# A nanobody against YurZ: reading the interface one side chain at a time

A glycine ends the target chain, offering a binder little but backbone to hold. The target is YurZ, an alkylhydroperoxidase/carboxymuconolactone decarboxylase family protein from Pseudomonadota. Every structure here, and every gain or loss in binding, is a computational estimate rather than a measurement.

Target: MKVHCKDAIWNRPGLDRRTRSFLNLAMISALNRPHELKLHIRGAINNGLSKKEIQEVFLQVCIYCGVPAAIESFRIAREVFEEIAQNG

Starting nanobody: EVQLVESGGGLVQPGGSLRLSCAASGRTSSLAQMAWFRQAPGQEREFVAGIHLLIEITLYADSVRGRFTNSRDNSKNTLYLQMNSLRAEDTAVYYCAAGTPRGGRKIRKPGGYAYWGQGTLVTVSS

In silico complex, binder last:
Amino acid sequence: MKVHCKDAIWNRPGLDRRTRSFLNLAMISALNRPHELKLHIRGAINNGLSKKEIQEVFLQVCIYCGVPAAIESFRIAREVFEEIAQNG
Amino acid sequence: EVQLVESGGGLVQPGGSLRLSCAASGRTSSLAQMAWFRQAPGQEREFVAGIHLLIEITLYADSVRGRFTNSRDNSKNTLYLQMNSLRAEDTAVYYCAAGTPRGGRKIRKPGGYAYWGQGTLVTVSS
Repeated sequence: MKVHCKDAIWNRPGLDRRTRSFLNLAMISALNRPHELKLHIRGAINNGLSKKEIQEVFLQVCIYCGVPAAIESFRIAREVFEEIAQNG
Repeated sequence: EVQLVESGGGLVQPGGSLRLSCAASGRTSSLAQMAWFRQAPGQEREFVAGIHLLIEITLYADSVRGRFTNSRDNSKNTLYLQMNSLRAEDTAVYYCAAGTPRGGRKIRKPGGYAYWGQGTLVTVSS
């Protein structure tokens, strides 16, 4: 059921997948969910978000949601980028 | 929708250098990765060097690290492979490949690439 809900929302026409990725990254970063964040950073790259765009999201999180969440999010992003470089 | 044309192949002695070019045209703004692969007779296509355009990293096969340099010009329409200290084992047809974001987990595999050039032959021989 919950998997079907995710598919239904991602396919809705009101926001494109790129915009939905930006929103998801911000929300998951602010909620401090590192395992989910790692998966969604990979998904964002698959949806065409660049490294710079992902970093901009975490800068926005820093301003409005707090420095600790943002720092953790940058660390997780670096880990994902390094894994892509190693295993890619 | 994307067309790739390689050039710069040829015959060179061991220890020599060649520079390969890959001119990309069409809908190049959709690309997330570009790479060079090579294929010797009787072998599968082997990853040589690649660039992940979204996260801005360059990758090399261990066999060419330190000898080959992968780069793009400022226009981002041409991929270059500078090959130095060439060896007989580098003899192959070299292919330029390009892919969309969905291929990001397969940077080192041919399956991560939707667009391919026709190839350019590099022969390293005494």

Numbering runs sequentially along each chain, without an antibody scheme. Changed residues belong to the binder; their contact partners (R17, R42 to K52, and F81 to G88) belong to the target. Each trial is compared with the parent, the best design so far.

## CDR3 and CDR2 against the helices

Trial 1 is L59I+P101S+R105N. L59 rests on target A85, P101 lies against N46 and G48, and R105 sits near the like-charged R42. The predicted effect on binding is favorable, and this becomes the parent. S101 hydrogen-bonds to the N46 backbone, N105 bonds to N46 and meets I84, and I59 only grazes A85 and G88. Trading charge repulsion for hydrogen bonds probably helps.

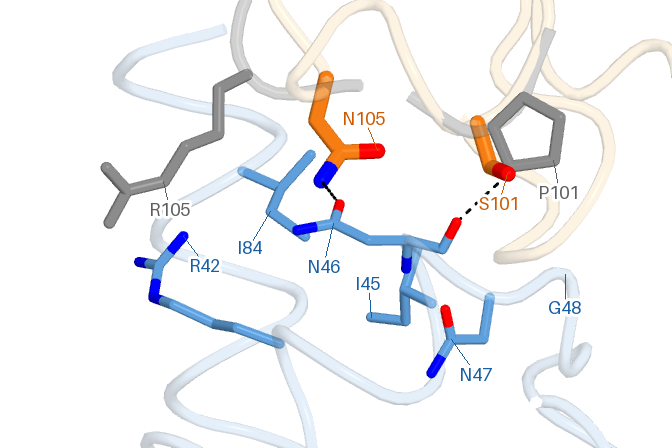
P101S and R105N near target R42, N46 and G48, with old side chains gray, new ones orange and the target blue. Only one of the repeated predictions is pictured each time, with dashes for its possible hydrogen bonds; the discussion ignores those that don't recur across predictions.

Trial 2 is I57E+R102L+R108Y. I57 contacts I84 and A85, R102 brushes N46, and R108 bonds to the backbone of A85, Q86 and G88. Predicted binding trails the parent's badly. No reliable pose emerges. Tyrosine may be unable to replace arginine's spread of hydrogen-bond donors, and glutamate suits a nonpolar patch poorly.

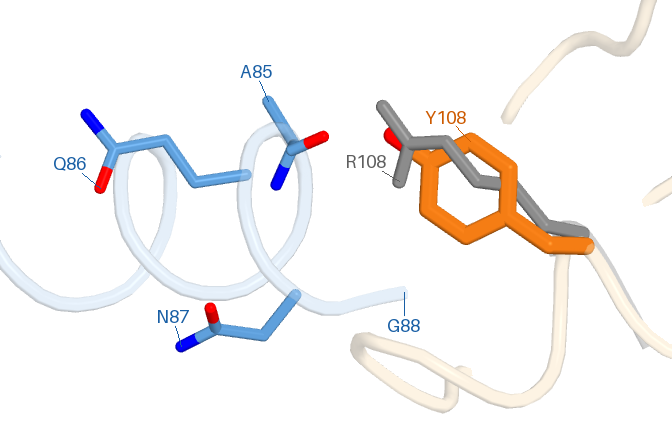
R108Y, overlaid on the parent's pose, near target A85, Q86 and G88.

Trial 3 is I55F+S101T+R102N. I55 nestles among I45, K51, F81 and I84, while S101 bonds to N46 and R102 skims it. With these changes, the target is predicted to be engaged far worse. The pose is uncertain, but phenylalanine could crowd the space isoleucine fills.

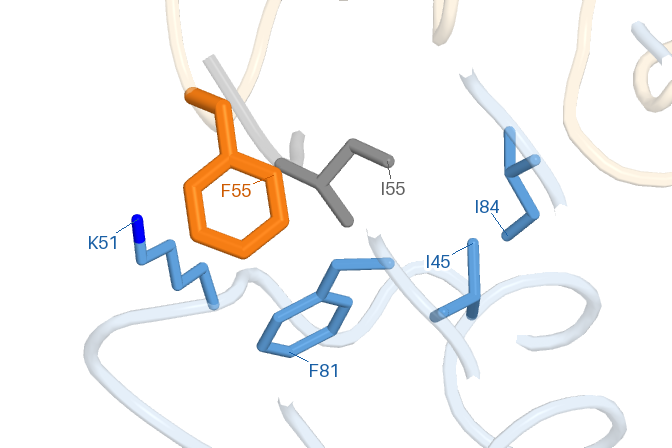
I55F, overlaid on the parent's pose, near target I45, F81 and I84.

Trial 4 is L54H+N105S. L54 lies over G48 and S50, with a backbone bond to K51, and N105 bonds to N46. Variant versus parent: the variant is expected to bind much more weakly. H54 keeps the backbone bond but leaves S50, and the shorter S105 loses the N46 bond. Either loss could matter.

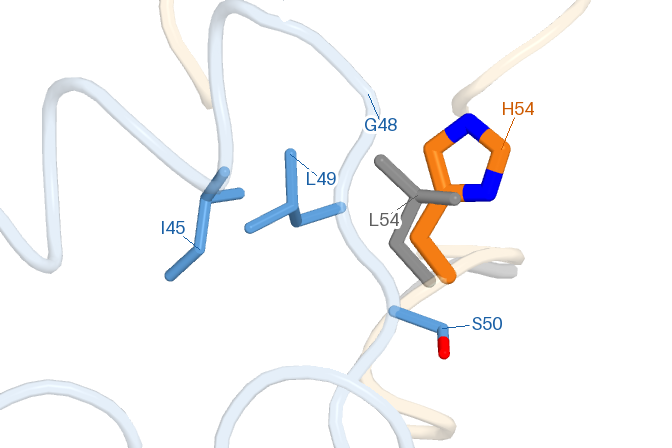
L54H near target G48 and S50.

## The target's C-terminal end and its neighbors

Trial 5 is I55N+I107L+R108S. I55 fills the patch around F81, I107 touches G88, and R108 holds the terminal backbone. The computed effect on binding is strongly unfavorable. The variant cannot be placed reliably. Asparagine plausibly gives up hydrophobic burial, and serine lacks arginine's reach.

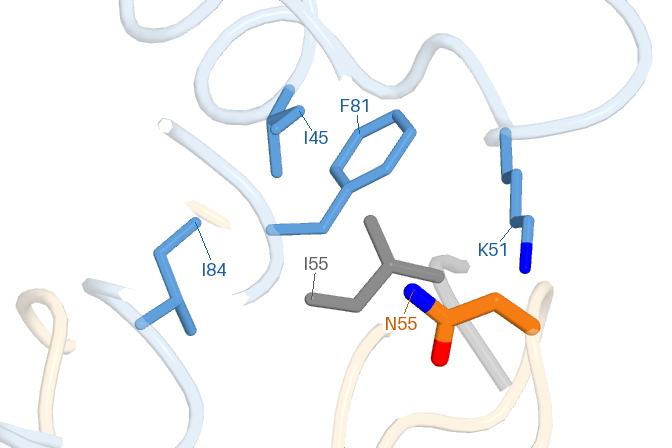
I55N, overlaid on the parent's pose, near target I45, F81 and I84.

Trial 6 is Q33A+I59L+N105R. Binder Q33 has no steady partner, I59 grazes A85 and G88, and N105 contacts N46 and I84. Modelled binding falls short of the parent's. L59 settles onto A85, but R105 only brushes N46, so the lost hydrogen bond is a likely cost.

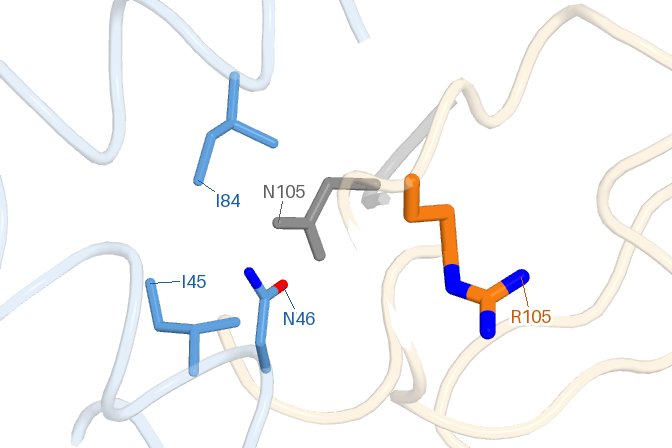
N105R near target N46 and I84.

Trial 7 is S30I+I107V+G111D. I107 touches G88, while binder S30 and G111 make no lasting contact. With these in place, the target is predicted to be engaged better, and all three carry forward. V107 reaches I84 as well as G88, and N105 now bonds to R42 and its backbone. The smaller valine may let CDR3 reseat. I30 and D111 have no steady partners, so contacts cannot explain any part they play.

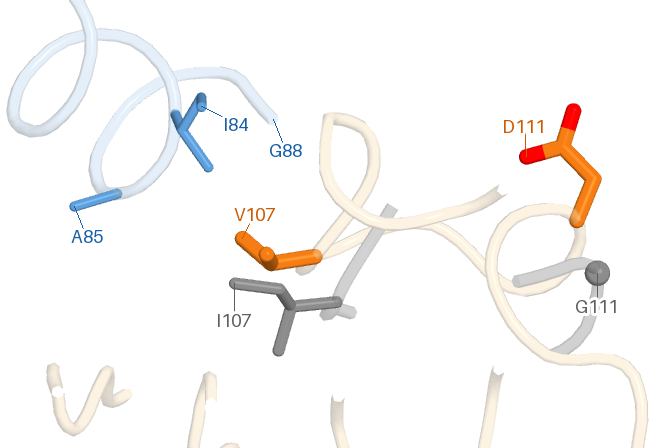
I107V and G111D, shown with target I84, A85 and G88.

Trial 8 is S101P+G104E+R108Y. S101 bonds to the N46 backbone, G104 skims I45, N46 and I84, and R108 grips A85, Q86 and G88. Against the parent, this variant is expected to bind far more weakly. No dependable pose results. Proline cannot donate serine's hydrogen bond, though either other change could also be responsible.

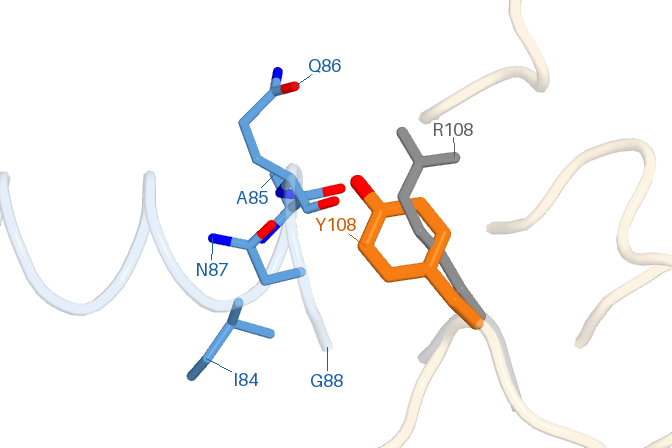
R108Y, overlaid on the parent's pose, near target A85, Q86 and G88.

## Around the G48 loop and the R42 helix

Trial 9 is L54F+I59V. L54 covers G48 and S50, and I59 rests on A85. The predicted effect is heavily unfavorable. V59 retains A85, but F54 loses S50, as histidine did, and N105 lets go of R42. A flat ring may fit this loop less well than leucine.

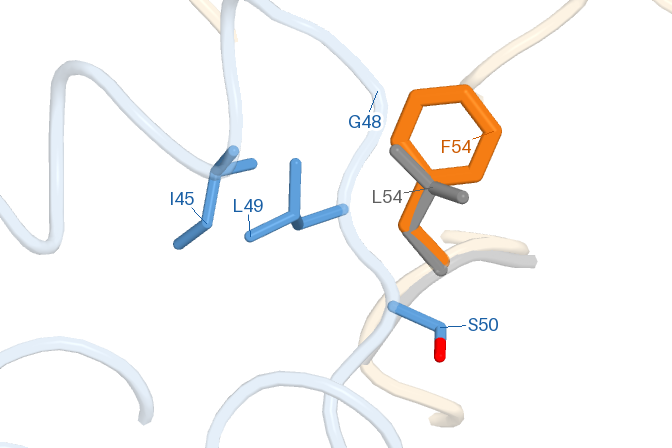
L54F near target G48 and S50.

Trial 10 is G104Q+K109R. G104 lightly meets I45, N46 and I84, and K109 brushes N87 and G88. Computed binding lags behind the parent's. Q104 only grazes N46, R109 finds no steady partner, and N105 swaps R42 for I84. The long glutamine may displace its neighbor.

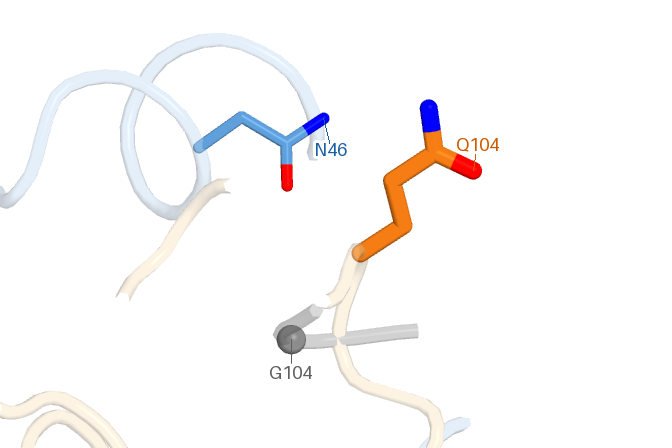
G104Q near target N46, with the parent overlaid on the new pose.

Trial 11 is S101P+N105R+V107I. S101 bonds to N46, N105 to R42 and N46, and V107 touches I84 and G88. With these changes, the target is modelled as far less well engaged. P101 merely leans on N46 and G48, I107 keeps only G88, and R105 faces R42 again. Repulsion in place of hydrogen bonds probably explains the drop.

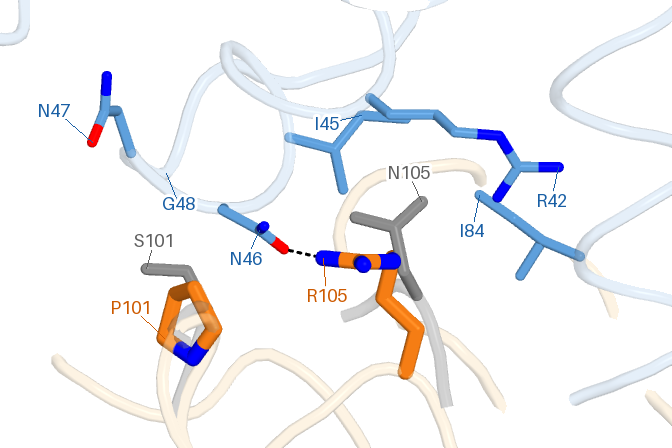
N105R and S101P near target R42, N46 and G48.

## The F81 patch and the terminal backbone

Trial 12 is I55L+K106I+R108Y. I55 sits in the F81 patch, K106 skims G88, and R108 bonds to the terminal backbone. Compared with the parent, the variant is predicted to bind much more weakly. Its placement is unresolved. Since R108Y comes along, this says little about leucine at position 55.

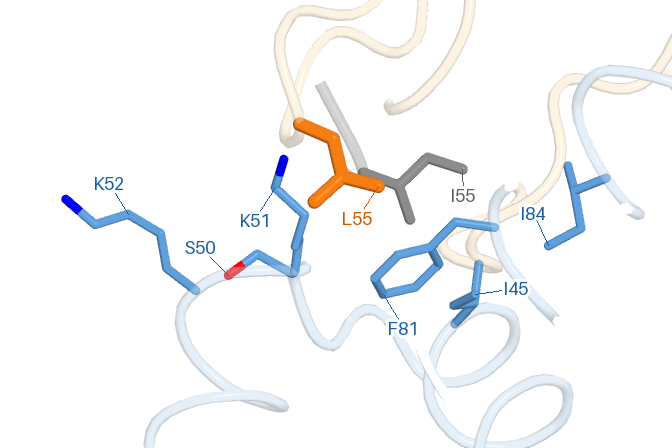
I55L, overlaid on the parent's pose, near target I45, F81 and I84.

Trial 13 is R102I+R108Y. R102 now bonds to N47, despite lying near the positive R17, and R108 holds A85, Q86 and G88. The modelled effect on binding is sharply unfavorable. There is no trustworthy pose. Any relief from repulsion seems outweighed by losing the arginines' hydrogen bonds.

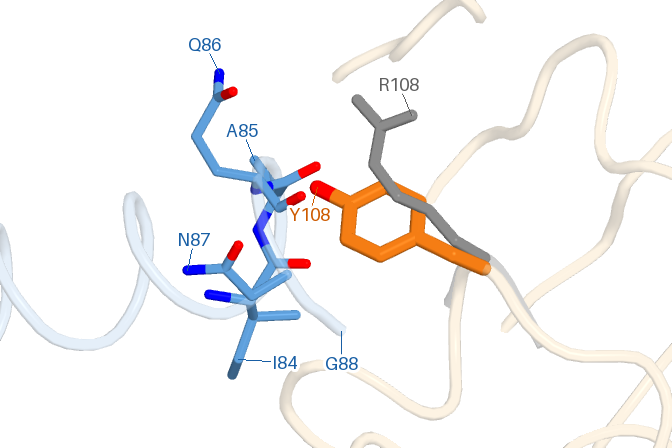
R108Y, overlaid on the parent's pose, near target A85, Q86 and G88.

Trial 14 is L54Q+V107R+K109L. L54 covers G48 and S50, V107 meets I84 and G88, and K109 grazes N87 and G88. Predicted binding falls far below the parent's. The pose is indeterminate. Polar side chains at positions 54 and 107 probably sacrifice nonpolar contact.

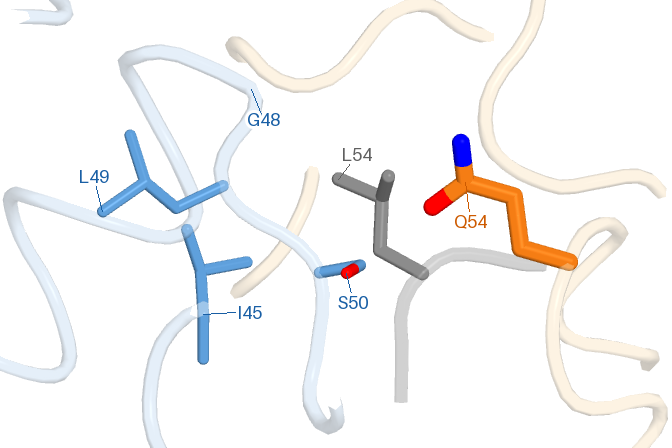
L54Q, overlaid on the parent's pose, near target G48 and S50.

Trial 15 is L54P+I57W+I59W. L54 makes a backbone bond with K51, while I57 and I59 flank A85. With these in place, the target is expected to be engaged far worse. No convincing complex emerges. Proline may distort the CDR2 backbone, and the tryptophans may be too bulky.

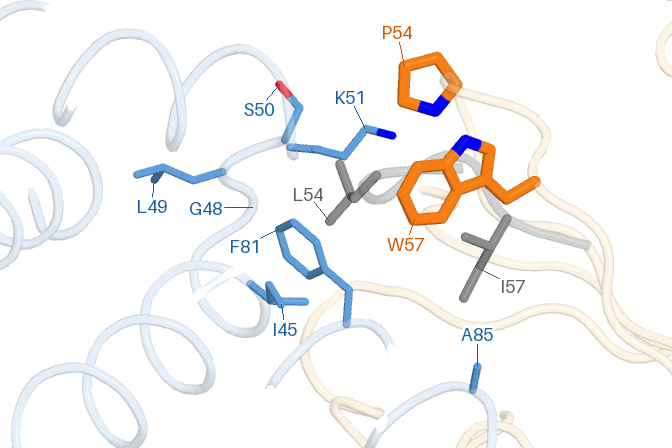
L54P and I57W, overlaid on the parent's pose, near target G48, K51 and A85.

## Between I45 and I84, and along either side

Trial 16 is G104A+V107I. G104 skims I45, N46 and I84, and V107 contacts I84 and G88. Variant versus parent: the variant is predicted to bind more tightly, and becomes the new parent. A104 grazes I45 and I84, I107 rests on I84, and L54 gains I45. Alanine may steady the loop without glutamine's bulk, though the two changes cannot be separated.

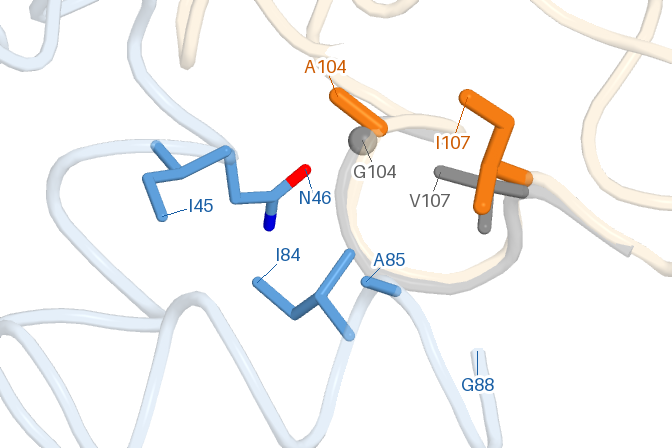
V107I and G104A near target I45, N46 and I84.

Trial 17 is S101P+R102G+N105R. S101 bonds to the N46 backbone, R102 to N47, and N105 to R42. The computed effect on binding is very unfavorable. P101 lies against N46 and G48, while G102 and R105 make only glancing contact. Losing those hydrogen bonds is the likely cause.

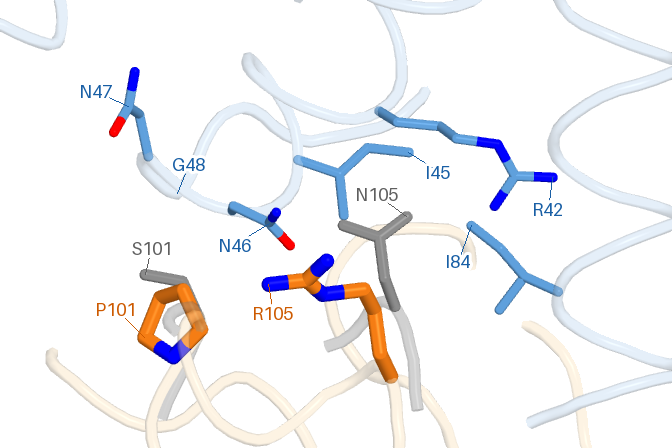
N105R and S101P near target R42, N46 and G48.

Trial 18 is I57S+R102N+G103D. I57 rests on A85, R102 bonds to N47, and G103 brushes N46. Modelled binding trails the parent's by a wide margin. The pose is too uncertain to read. Serine may give up nonpolar contact, and asparagine may not reach N47.

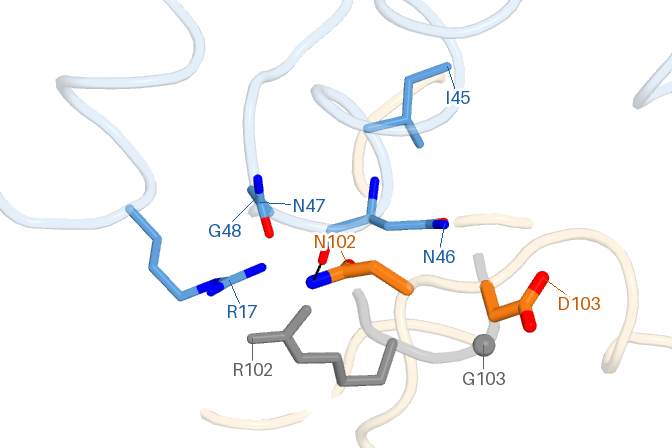
R102N and G103D near target R17, N46 and N47.

Trial 19 is I59T+I107L+R108F. I59 touches A85, I107 touches I84, and R108 holds the terminal backbone. With these changes, the target is predicted to be engaged much less well. The variant finds no reliable position. Phenylalanine's side chain donates no hydrogen bonds, which probably contributes.

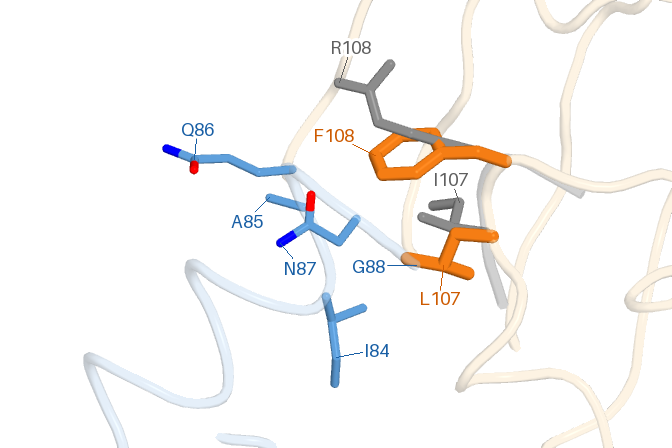
R108F and I107L, overlaid on the parent's pose, near target I84, Q86 and G88.

## What this target wants

The best design comes from trial 16 and carries S30I+L59I+P101S+G104A+R105N+G111D, with position 107 back at isoleucine. It has a confidently modelled interface and is predicted to bind far better than the start.

Final nanobody: EVQLVESGGGLVQPGGSLRLSCAASGRTSILAQMAWFRQAPGQEREFVAGIHLLIEITIYADSVRGRFTNSRDNSKNTLYLQMNSLRAEDTAVYYCAAGTSRGANKIRKPDGYAYWGQGTLVTVSS

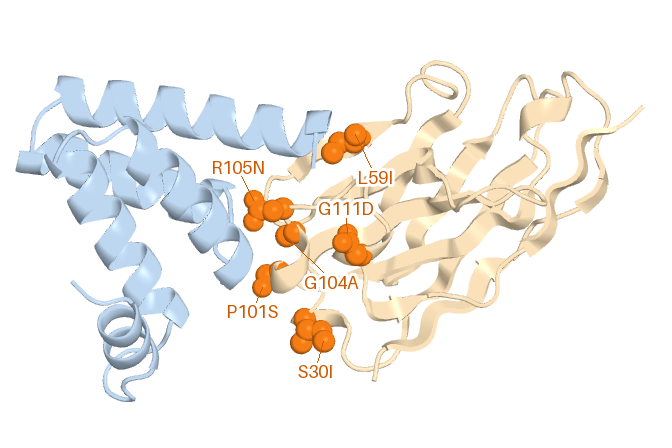
The final complex, with the target pale blue, the binder pale orange and side chains that differ from the start as orange spheres.

Because changes always come in groups, preferences at single positions are inferences. In CDR2, the predictions favor medium-sized aliphatic side chains: L54 over the target's G48 loop, I55 against I45, F81 and I84, and I57 and I59 on A85. Binder E56, never varied, forms a salt bridge with target K52.

In CDR3, they favor compact hydrogen-bonding residues along the R42 helix, with S101 on the N46 backbone and N105 on R42. Position 104 does best small, and isoleucine or valine at 107 covers target I84. Arginine is favored at 102, reaching N47, and at 108, holding the backbone of the target's last residues.

The predictions argue against proline at 101, arginine at 105, rings or polar side chains at 54, 55 and 57, and replacing R102 or R108.